Side-chain changes in a nanobody designed against a BrnT family toxin

The starting design was a 126-residue nanobody, modelled against a BrnT family toxin from Alphaproteobacteria. It lay across a largely nonpolar surface of helix, strand and loop, using all three CDR loops and part of its framework. Every structure and every effect on binding described here was predicted by computation, and none was measured.

Target sequence: MDTPVDFEWDGGKAAANLAKHNVSFPFAAAVFLDPERVEFDASHDGDGEERRKAVGQIGPRLFTVVFTLRGDRVRLISARRSNRSEERRYGTC

Starting nanobody: EVQLVESGGGLVQPGGSLRLSCAASGRTSSILFMAWYRQAPGKGRELVAGILSPDNLYYADSVKGRFTISRDNAKNTLYLQMNSLRPEDTAVYYCAALLLLPPAEIRGGELFADYWGQGTLVTVSS

Co-folded model of the target and the binder:
Amino acid sequence: MDTPVDFEWDGGKAAANLAKHNVSFPFAAAVFLDPERVEFDASHDGDGEERRKAVGQIGPRLFTVVFTLRGDRVRLISARRSNRSEERRYGTC
Amino acid sequence: EVQLVESGGGLVQPGGSLRLSCAASGRTSSILFMAWYRQAPGKGRELVAGILSPDNLYYADSVKGRFTISRDNAKNTLYLQMNSLRPEDTAVYYCAALLLLPPAEIRGGELFADYWGQGTLVTVSS
């Protein structure tokens, strides 16, 4: 019996994120397909878990995903279009 | 560590079809996703299609409707069925896998490792 790694998320948070940012988590997971994606620490004091950001390209646009690791799972927390600062960090193309 | 071996490339006429295969071996239970990329002469490497889950597939706009990505998890093999091939599809096609590193192997905050195959050449020419 295999226990493969996978993406996961809370359904309520996914629905709230879609309503707020118009970005679904299944769509946003494609950020990880960008080999030029940039990743950095996004943890806050008192979070109780380590958070990371990934900035990557999906089609013609850049997206930012906040995620954490839960055992063998990559848990998506939020996703949105990247802001100007994040776009500059992704690089010059 | 994971090893990826591509096969199925070759010379084909415009409008023809090819099926690429990528066999994964090694620590395949750590594979988060697999994808196909390609690099045309003088160009950068671009994403062609990816599988993040059975229900979450990605295709570049330039290949939608012509290419189909699939994965056999029991055999750890990724496929790319390429139909209606065009001269602009000429490239070296690479299989890639993104692995989630176990905690003992995380170095400098890197949570993932990218592994690449050797590439298989697809030439579409009349």
């Amino acid at each position: 019996m295999d226990t493969p790694v996978d993406f996961e998320w809370d359904g309520g948070k996914a629905a709230a994120n879609l309503a707020k940012h118009n970005v679904s988590f299944p769509f946003a997971a494609a950020v990880f397909l960008d080999p030029e994606r940039v990743e950095f620490d996004a943890s806050h004091d008192g979070d109780g878990e380590e958070r990371r950001k990934a900035v990557g390209q999906i089609g013609p646009r850049l997206f930012t995903v906040v995620f954490t690791l839960r055992g063998d799972r990559v848990r998506l927390i939020s996703a949105r279009r990247s802001n100007r600062s994040e776009e500059r960090r992704y690089g010059t193309c | 560590e994971v090893q990826l071996v591509e096969s199925g490339g070759g010379l084909v006429q415009p409008g023809g079809s090819l099926r690429l295969s990528c066999a994964a071996s090694g620590r395949t239970s750590s594979i988060l996703f697999m994808a196909w990329y390609r690099q045309a002469p003088g160009k950068g490497r671009e994403l062609v299609a990816g599988i993040l889950s059975p229900d979450n597939l990605y295709y570049a706009d330039s290949v939608k409707g012509r290419f189909t990505i699939s994965r056999d998890n029991a055999k750890n093999t990724l496929y790319l069925q390429m139909n209606s091939l065009r001269p602009e599809d000429t490239a070296v096609y690479y299989c890639a896998a993104l692995l989630l590193l176990p905690p003992a192997e995380i170095r400098g905050g890197e949570l993932f490792a990218d592994y690449w195959g050797q590439g298989t050449l697809v030439t579409v020419s009349s």

Residues are numbered sequentially along each chain, without an antibody numbering scheme. The binder's CDR1 ran beside target Val5, Asp6 and Phe7. CDR2 and the framework gathered around target Leu33 and Pro35, while CDR3 covered target Phe67, Leu69 and Val74 and reached Arg37 and Arg52. Each step changed the current lead, initially this design.

The first step was S29Q, and predicted affinity fell sharply. In CDR1, Ser29 had formed a backbone-to-backbone hydrogen bond with target Val5, and the variant could not be placed reliably. Glutamine has the same backbone groups, so that bond alone does not explain the loss.

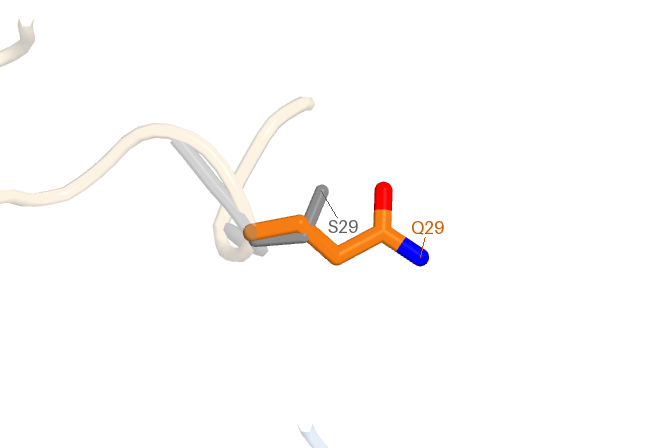
S29Q is shown with the old side chain gray and the new one orange; target residues, blue in the close-ups, are here too distant to be drawn. Throughout, dashed lines are the polar contacts of just the one model drawn; the description keeps to bonds found in a majority of the models.

Next, L100R/D114F in CDR3 lowered predicted affinity. Leu100 had rested against target Val5, Leu69, Asp72 and Val74, and Asp114 had formed a salt bridge with target Arg37. With both replaced and the resulting pose uncertain, this step could not assign blame to either.

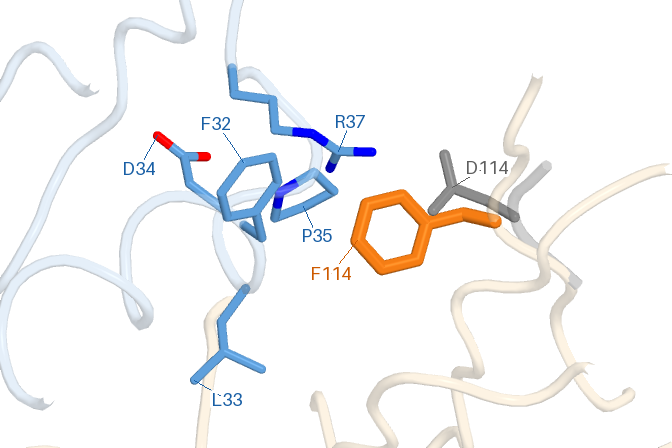
D114F is shown near target Asp34, Pro35 and Arg37, with the variant laid onto the earlier design's pose.

With E110K, predicted affinity stayed about level, and the change was not kept. Glu110 in CDR3 had no lasting contact, and lysine only grazed target Glu39 and Arg52, which suggests that this charge mattered little. Binder Leu100 also lost contact with target Val74.

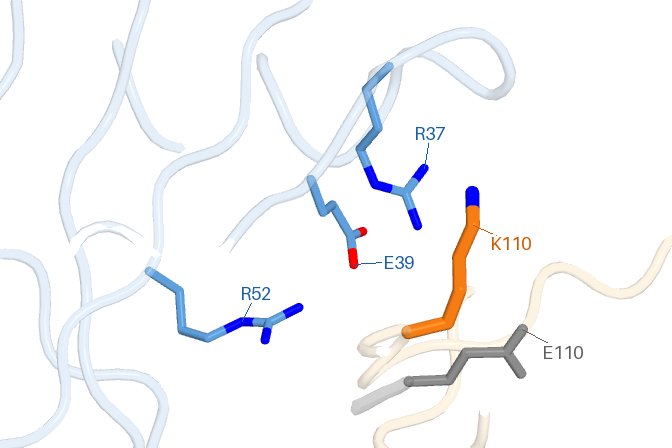
E110K is shown with target Arg37, Glu39 and Arg52.

L32K brought a large fall in predicted affinity. Leu32 in CDR1 had nestled among target Val5, Asp6, Phe7 and Val74, and no dependable pose emerged with lysine. A charged group probably paid heavily for shedding water in this mostly nonpolar site.

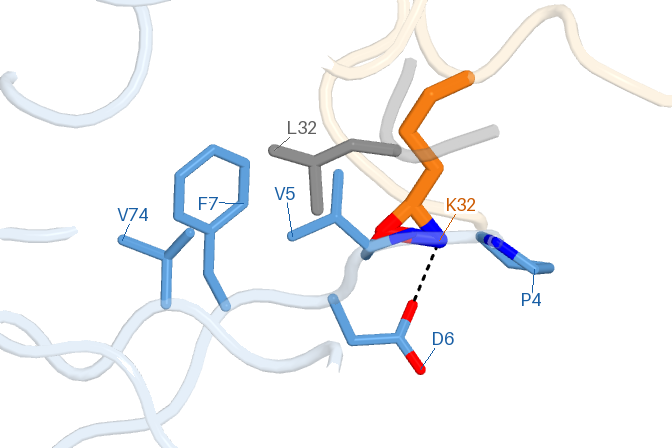
L32K is shown among target Val5, Asp6, Phe7 and Val74.

After G109R, predicted affinity fell. The backbone of Gly109 in CDR3 had hydrogen-bonded to target Arg52. The variant's placement was unclear, but arginine may have repelled that target residue or restricted a loop shape that glycine allowed.

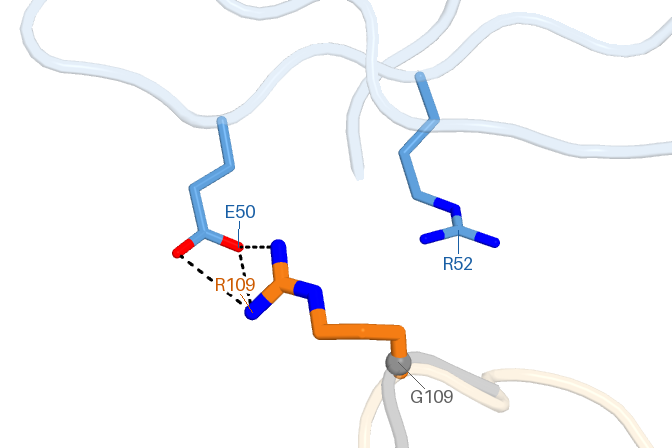
G109R is shown beside target Glu50 and Arg52.

The pair L98F/L100K sent predicted affinity far down. In CDR3, Leu98 had leaned on target Arg37, and Leu100 on the patch around target Val5 and Leu69. No trustworthy pose resulted, and the cause could have been the added bulk, the added charge or both.

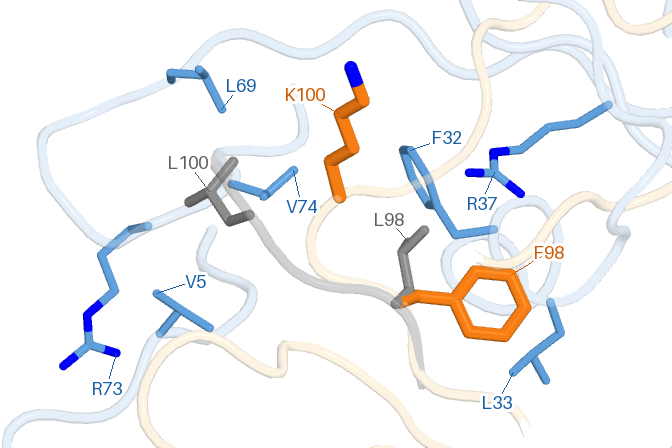
L98F/L100K is shown near target Val5, Phe32, Arg37 and Leu69, with the variant laid onto the earlier design's pose.

L32Y/D114S followed, and predicted affinity dropped steeply. It replaced both the leucine beside target Phe7 and Val74 and the aspartate paired with target Arg37, leaving the binder's position unresolved. This step alone could not separate the two effects.

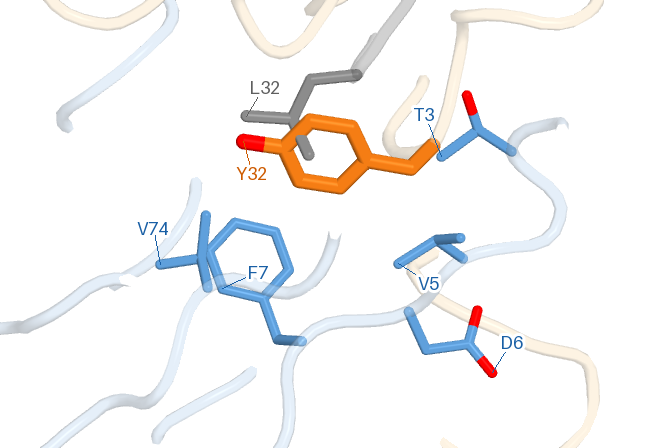
L32Y is shown with target Thr3, Val5, Phe7 and Val74.

With L32I, predicted affinity again fell a long way, and the model gave no reliable pose. Isoleucine matches leucine in size and nonpolar character but branches closer to the backbone. The site between target Val5, Phe7 and Val74 therefore seemed to select for shape as well as chemistry.

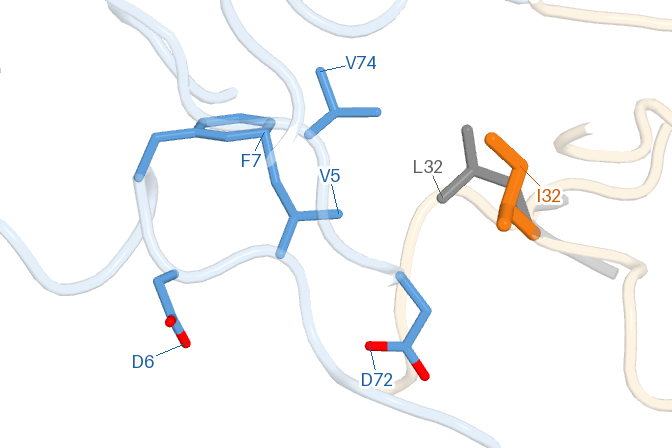
L32I is shown among target Val5, Phe7, Asp72 and Val74.

S30M left predicted affinity essentially unchanged and was set aside. Serine and methionine at this CDR1 position both merely brushed target Val5, so the longer side chain apparently found little to bury.

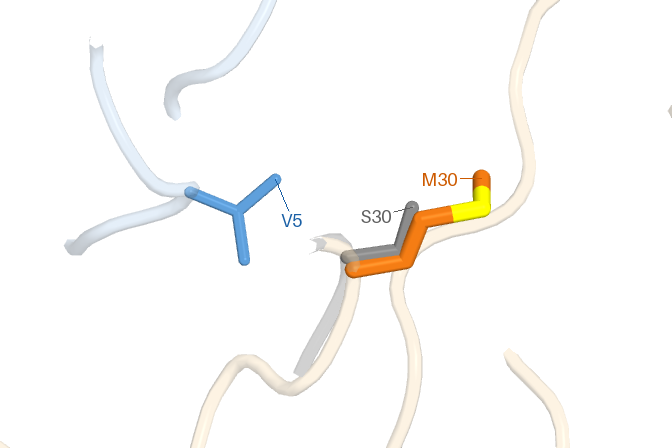
S30M is shown next to target Val5.

For F33N/A113K, predicted affinity held roughly steady. Binder Phe33 had lain against target Phe32 and Leu33, whereas asparagine hydrogen-bonded to the backbone of target Val5 and met Phe7. In CDR3, Ala113 had lacked a stable contact, and lysine just reached target Asp2.

The pose also shifted. Binder Leu32 traded target Phe7 and Val74 for Pro4, and binder Ala35 met target Leu33. Binder Ser53 gained a hydrogen bond to target Asp6, while Asn56 lost its bond to the backbone of target Pro26. Gains and losses may have cancelled, and the starting design remained the current lead.

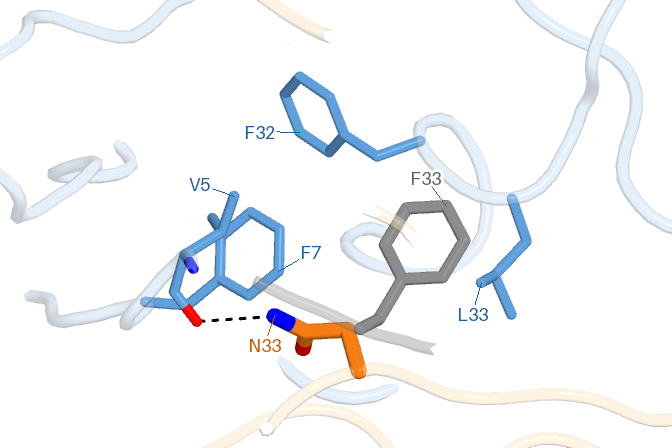
F33N is shown with target Val5, Phe7, Phe32 and Leu33.

L32R/L52F cut predicted affinity severely. Leu52 in CDR2 had sat against target Phe7, Ala29, Ala30 and Leu33, sharing Phe7 with binder Leu32. The variant could not be positioned with confidence. Given the earlier steps, losing Leu32 might have been enough, so L52F could not be judged separately.

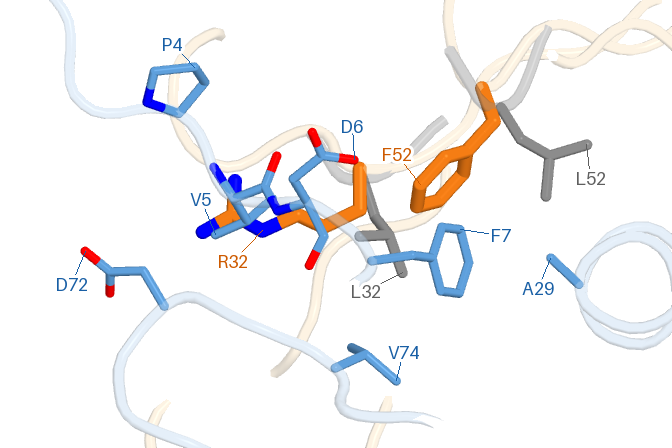
L32R/L52F is shown near target Val5, Phe7, Ala29 and Val74, with the variant laid onto the earlier design's pose.

L32Y on its own produced a large drop in predicted affinity, again without a settled pose. The ring was probably a poor fit for the space leucine had filled beside target Val5 and Phe7. This change could thus account for the fall with L32Y/D114S, without any cost from losing the salt bridge.

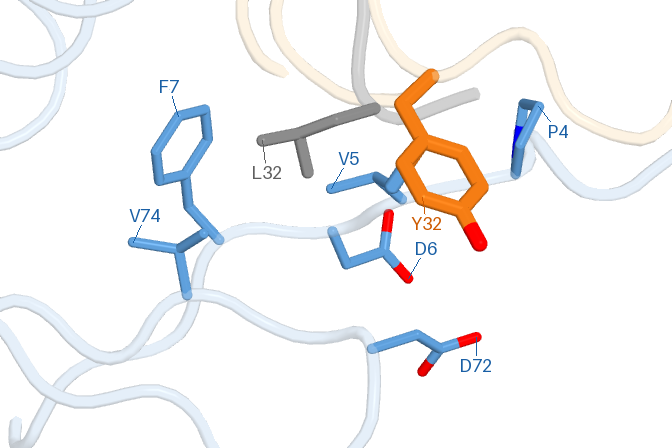
L32Y is shown among target Pro4, Val5, Phe7 and Val74.

With E110K/D114F, predicted affinity rose, and this variant became the current lead. Binder position 114 gave up its salt bridge with target Arg37 and laid a phenyl ring against target Asp34 and Pro35. Lys110, like the glutamate, made no persistent contact, and binder Leu100 again lost target Val74.

Because E110K alone had been neutral, the gain pointed to D114F, at least alongside Lys110. Proline offers a good nonpolar face to an aromatic ring, and covering it was plausibly worth more than a salt bridge competing with water.

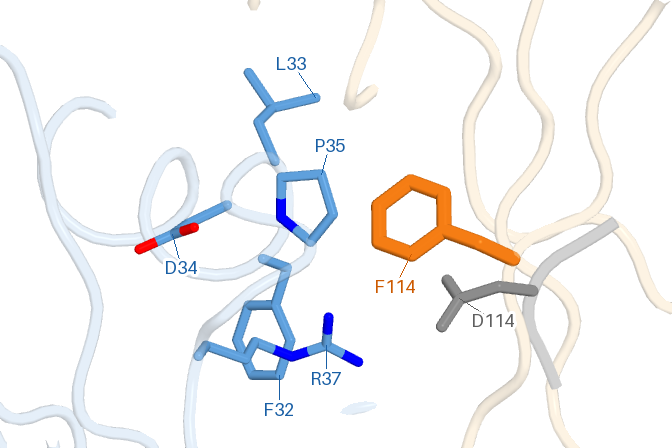
D114F is shown with target Leu33, Asp34, Pro35 and Arg37.

Adding S30Y to this lead made no appreciable difference to predicted affinity, and it was not carried forward. Tyrosine, like serine and methionine, only skimmed target Val5, as would be expected at the rim of an interface.

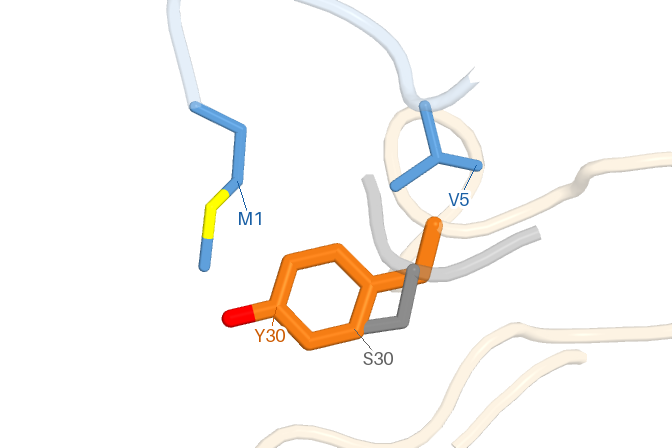
S30Y is shown near target Met1 and Val5.

Y58V raised predicted affinity and joined the current lead. Tyrosine and valine at this CDR2 position both touched target Leu33, and binder Leu52 picked up a contact with target Ala30 that had also been present at the start. The smaller side chain may have let CDR2 settle better against the helix, although the contacts only hint at this.

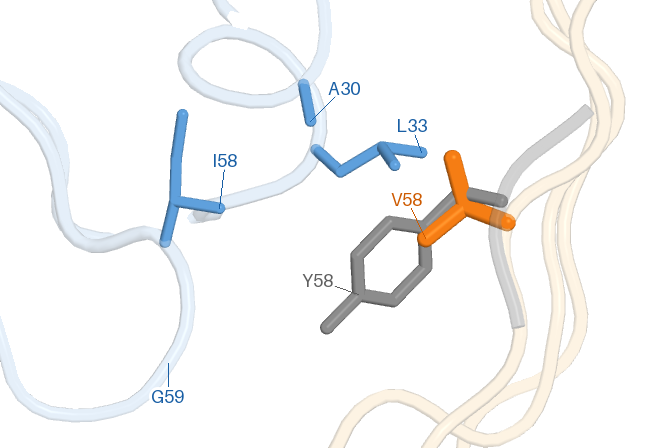
Y58V is shown with target Ala30, Leu33, Ile58 and Gly59.

When L100R was made in that lead, predicted affinity fell sharply. Leucine had contacted target Val5, Leu69 and Asp72, whereas arginine kept only Leu69 and hydrogen-bonded to the backbone of target Gly71. Binder Ile31 gained a backbone hydrogen bond with target Val5, and Phe114 gained contacts with target Leu33 and Asp34, but binder Leu111 lost target Phe67. The new contacts apparently could not repay the lost nonpolar packing. L100R was also the likely cause of the earlier fall with L100R/D114F.

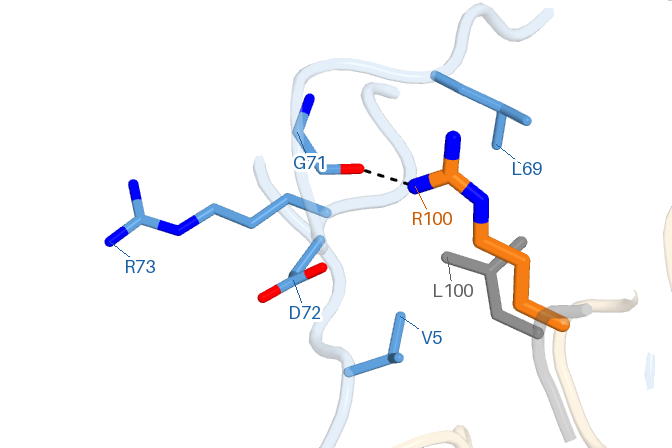
L100R is shown among target Val5, Leu69, Gly71 and Asp72.

The best design overall was E110K/D114F/Y58V. Its predicted affinity stood far above that of the start, and its interface was modelled with moderate confidence.

Final nanobody: EVQLVESGGGLVQPGGSLRLSCAASGRTSSILFMAWYRQAPGKGRELVAGILSPDNLVYADSVKGRFTISRDNAKNTLYLQMNSLRPEDTAVYYCAALLLLPPAEIRGGKLFAFYWGQGTLVTVSS

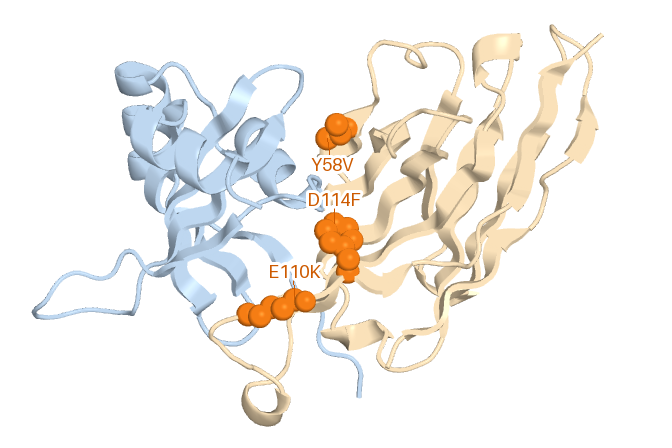
The whole final complex is shown with the target pale blue, the binder pale orange and the side chains changed by Y58V/E110K/D114F as orange spheres.

Against this target, the predictions favored well-fitted nonpolar side chains. Binder position 32 called for leucine against target Val5, Phe7 and Val74, and position 100 did best with leucine beside target Val5 and Leu69. Phenylalanine at 114, over target Pro35, was preferred to a salt-bridging aspartate, and valine at 58, beside target Leu33, to tyrosine.

Binder Tyr37, Leu47 and Leu52 also surrounded target Leu33, Trp116 met target Pro35, and Leu98, Leu111 and Phe112 covered the area around target Phe32 and Phe67, though none was changed alone. Binder positions 30 and 110 tolerated what was tried, as did 33 and 113 when changed together.

The predictions argued against lysine, tyrosine or even isoleucine at binder position 32, and against positive charge at 100 or 109. They also favored serine over glutamine at 29, although its backbone hydrogen bond was not among the final design's contacts.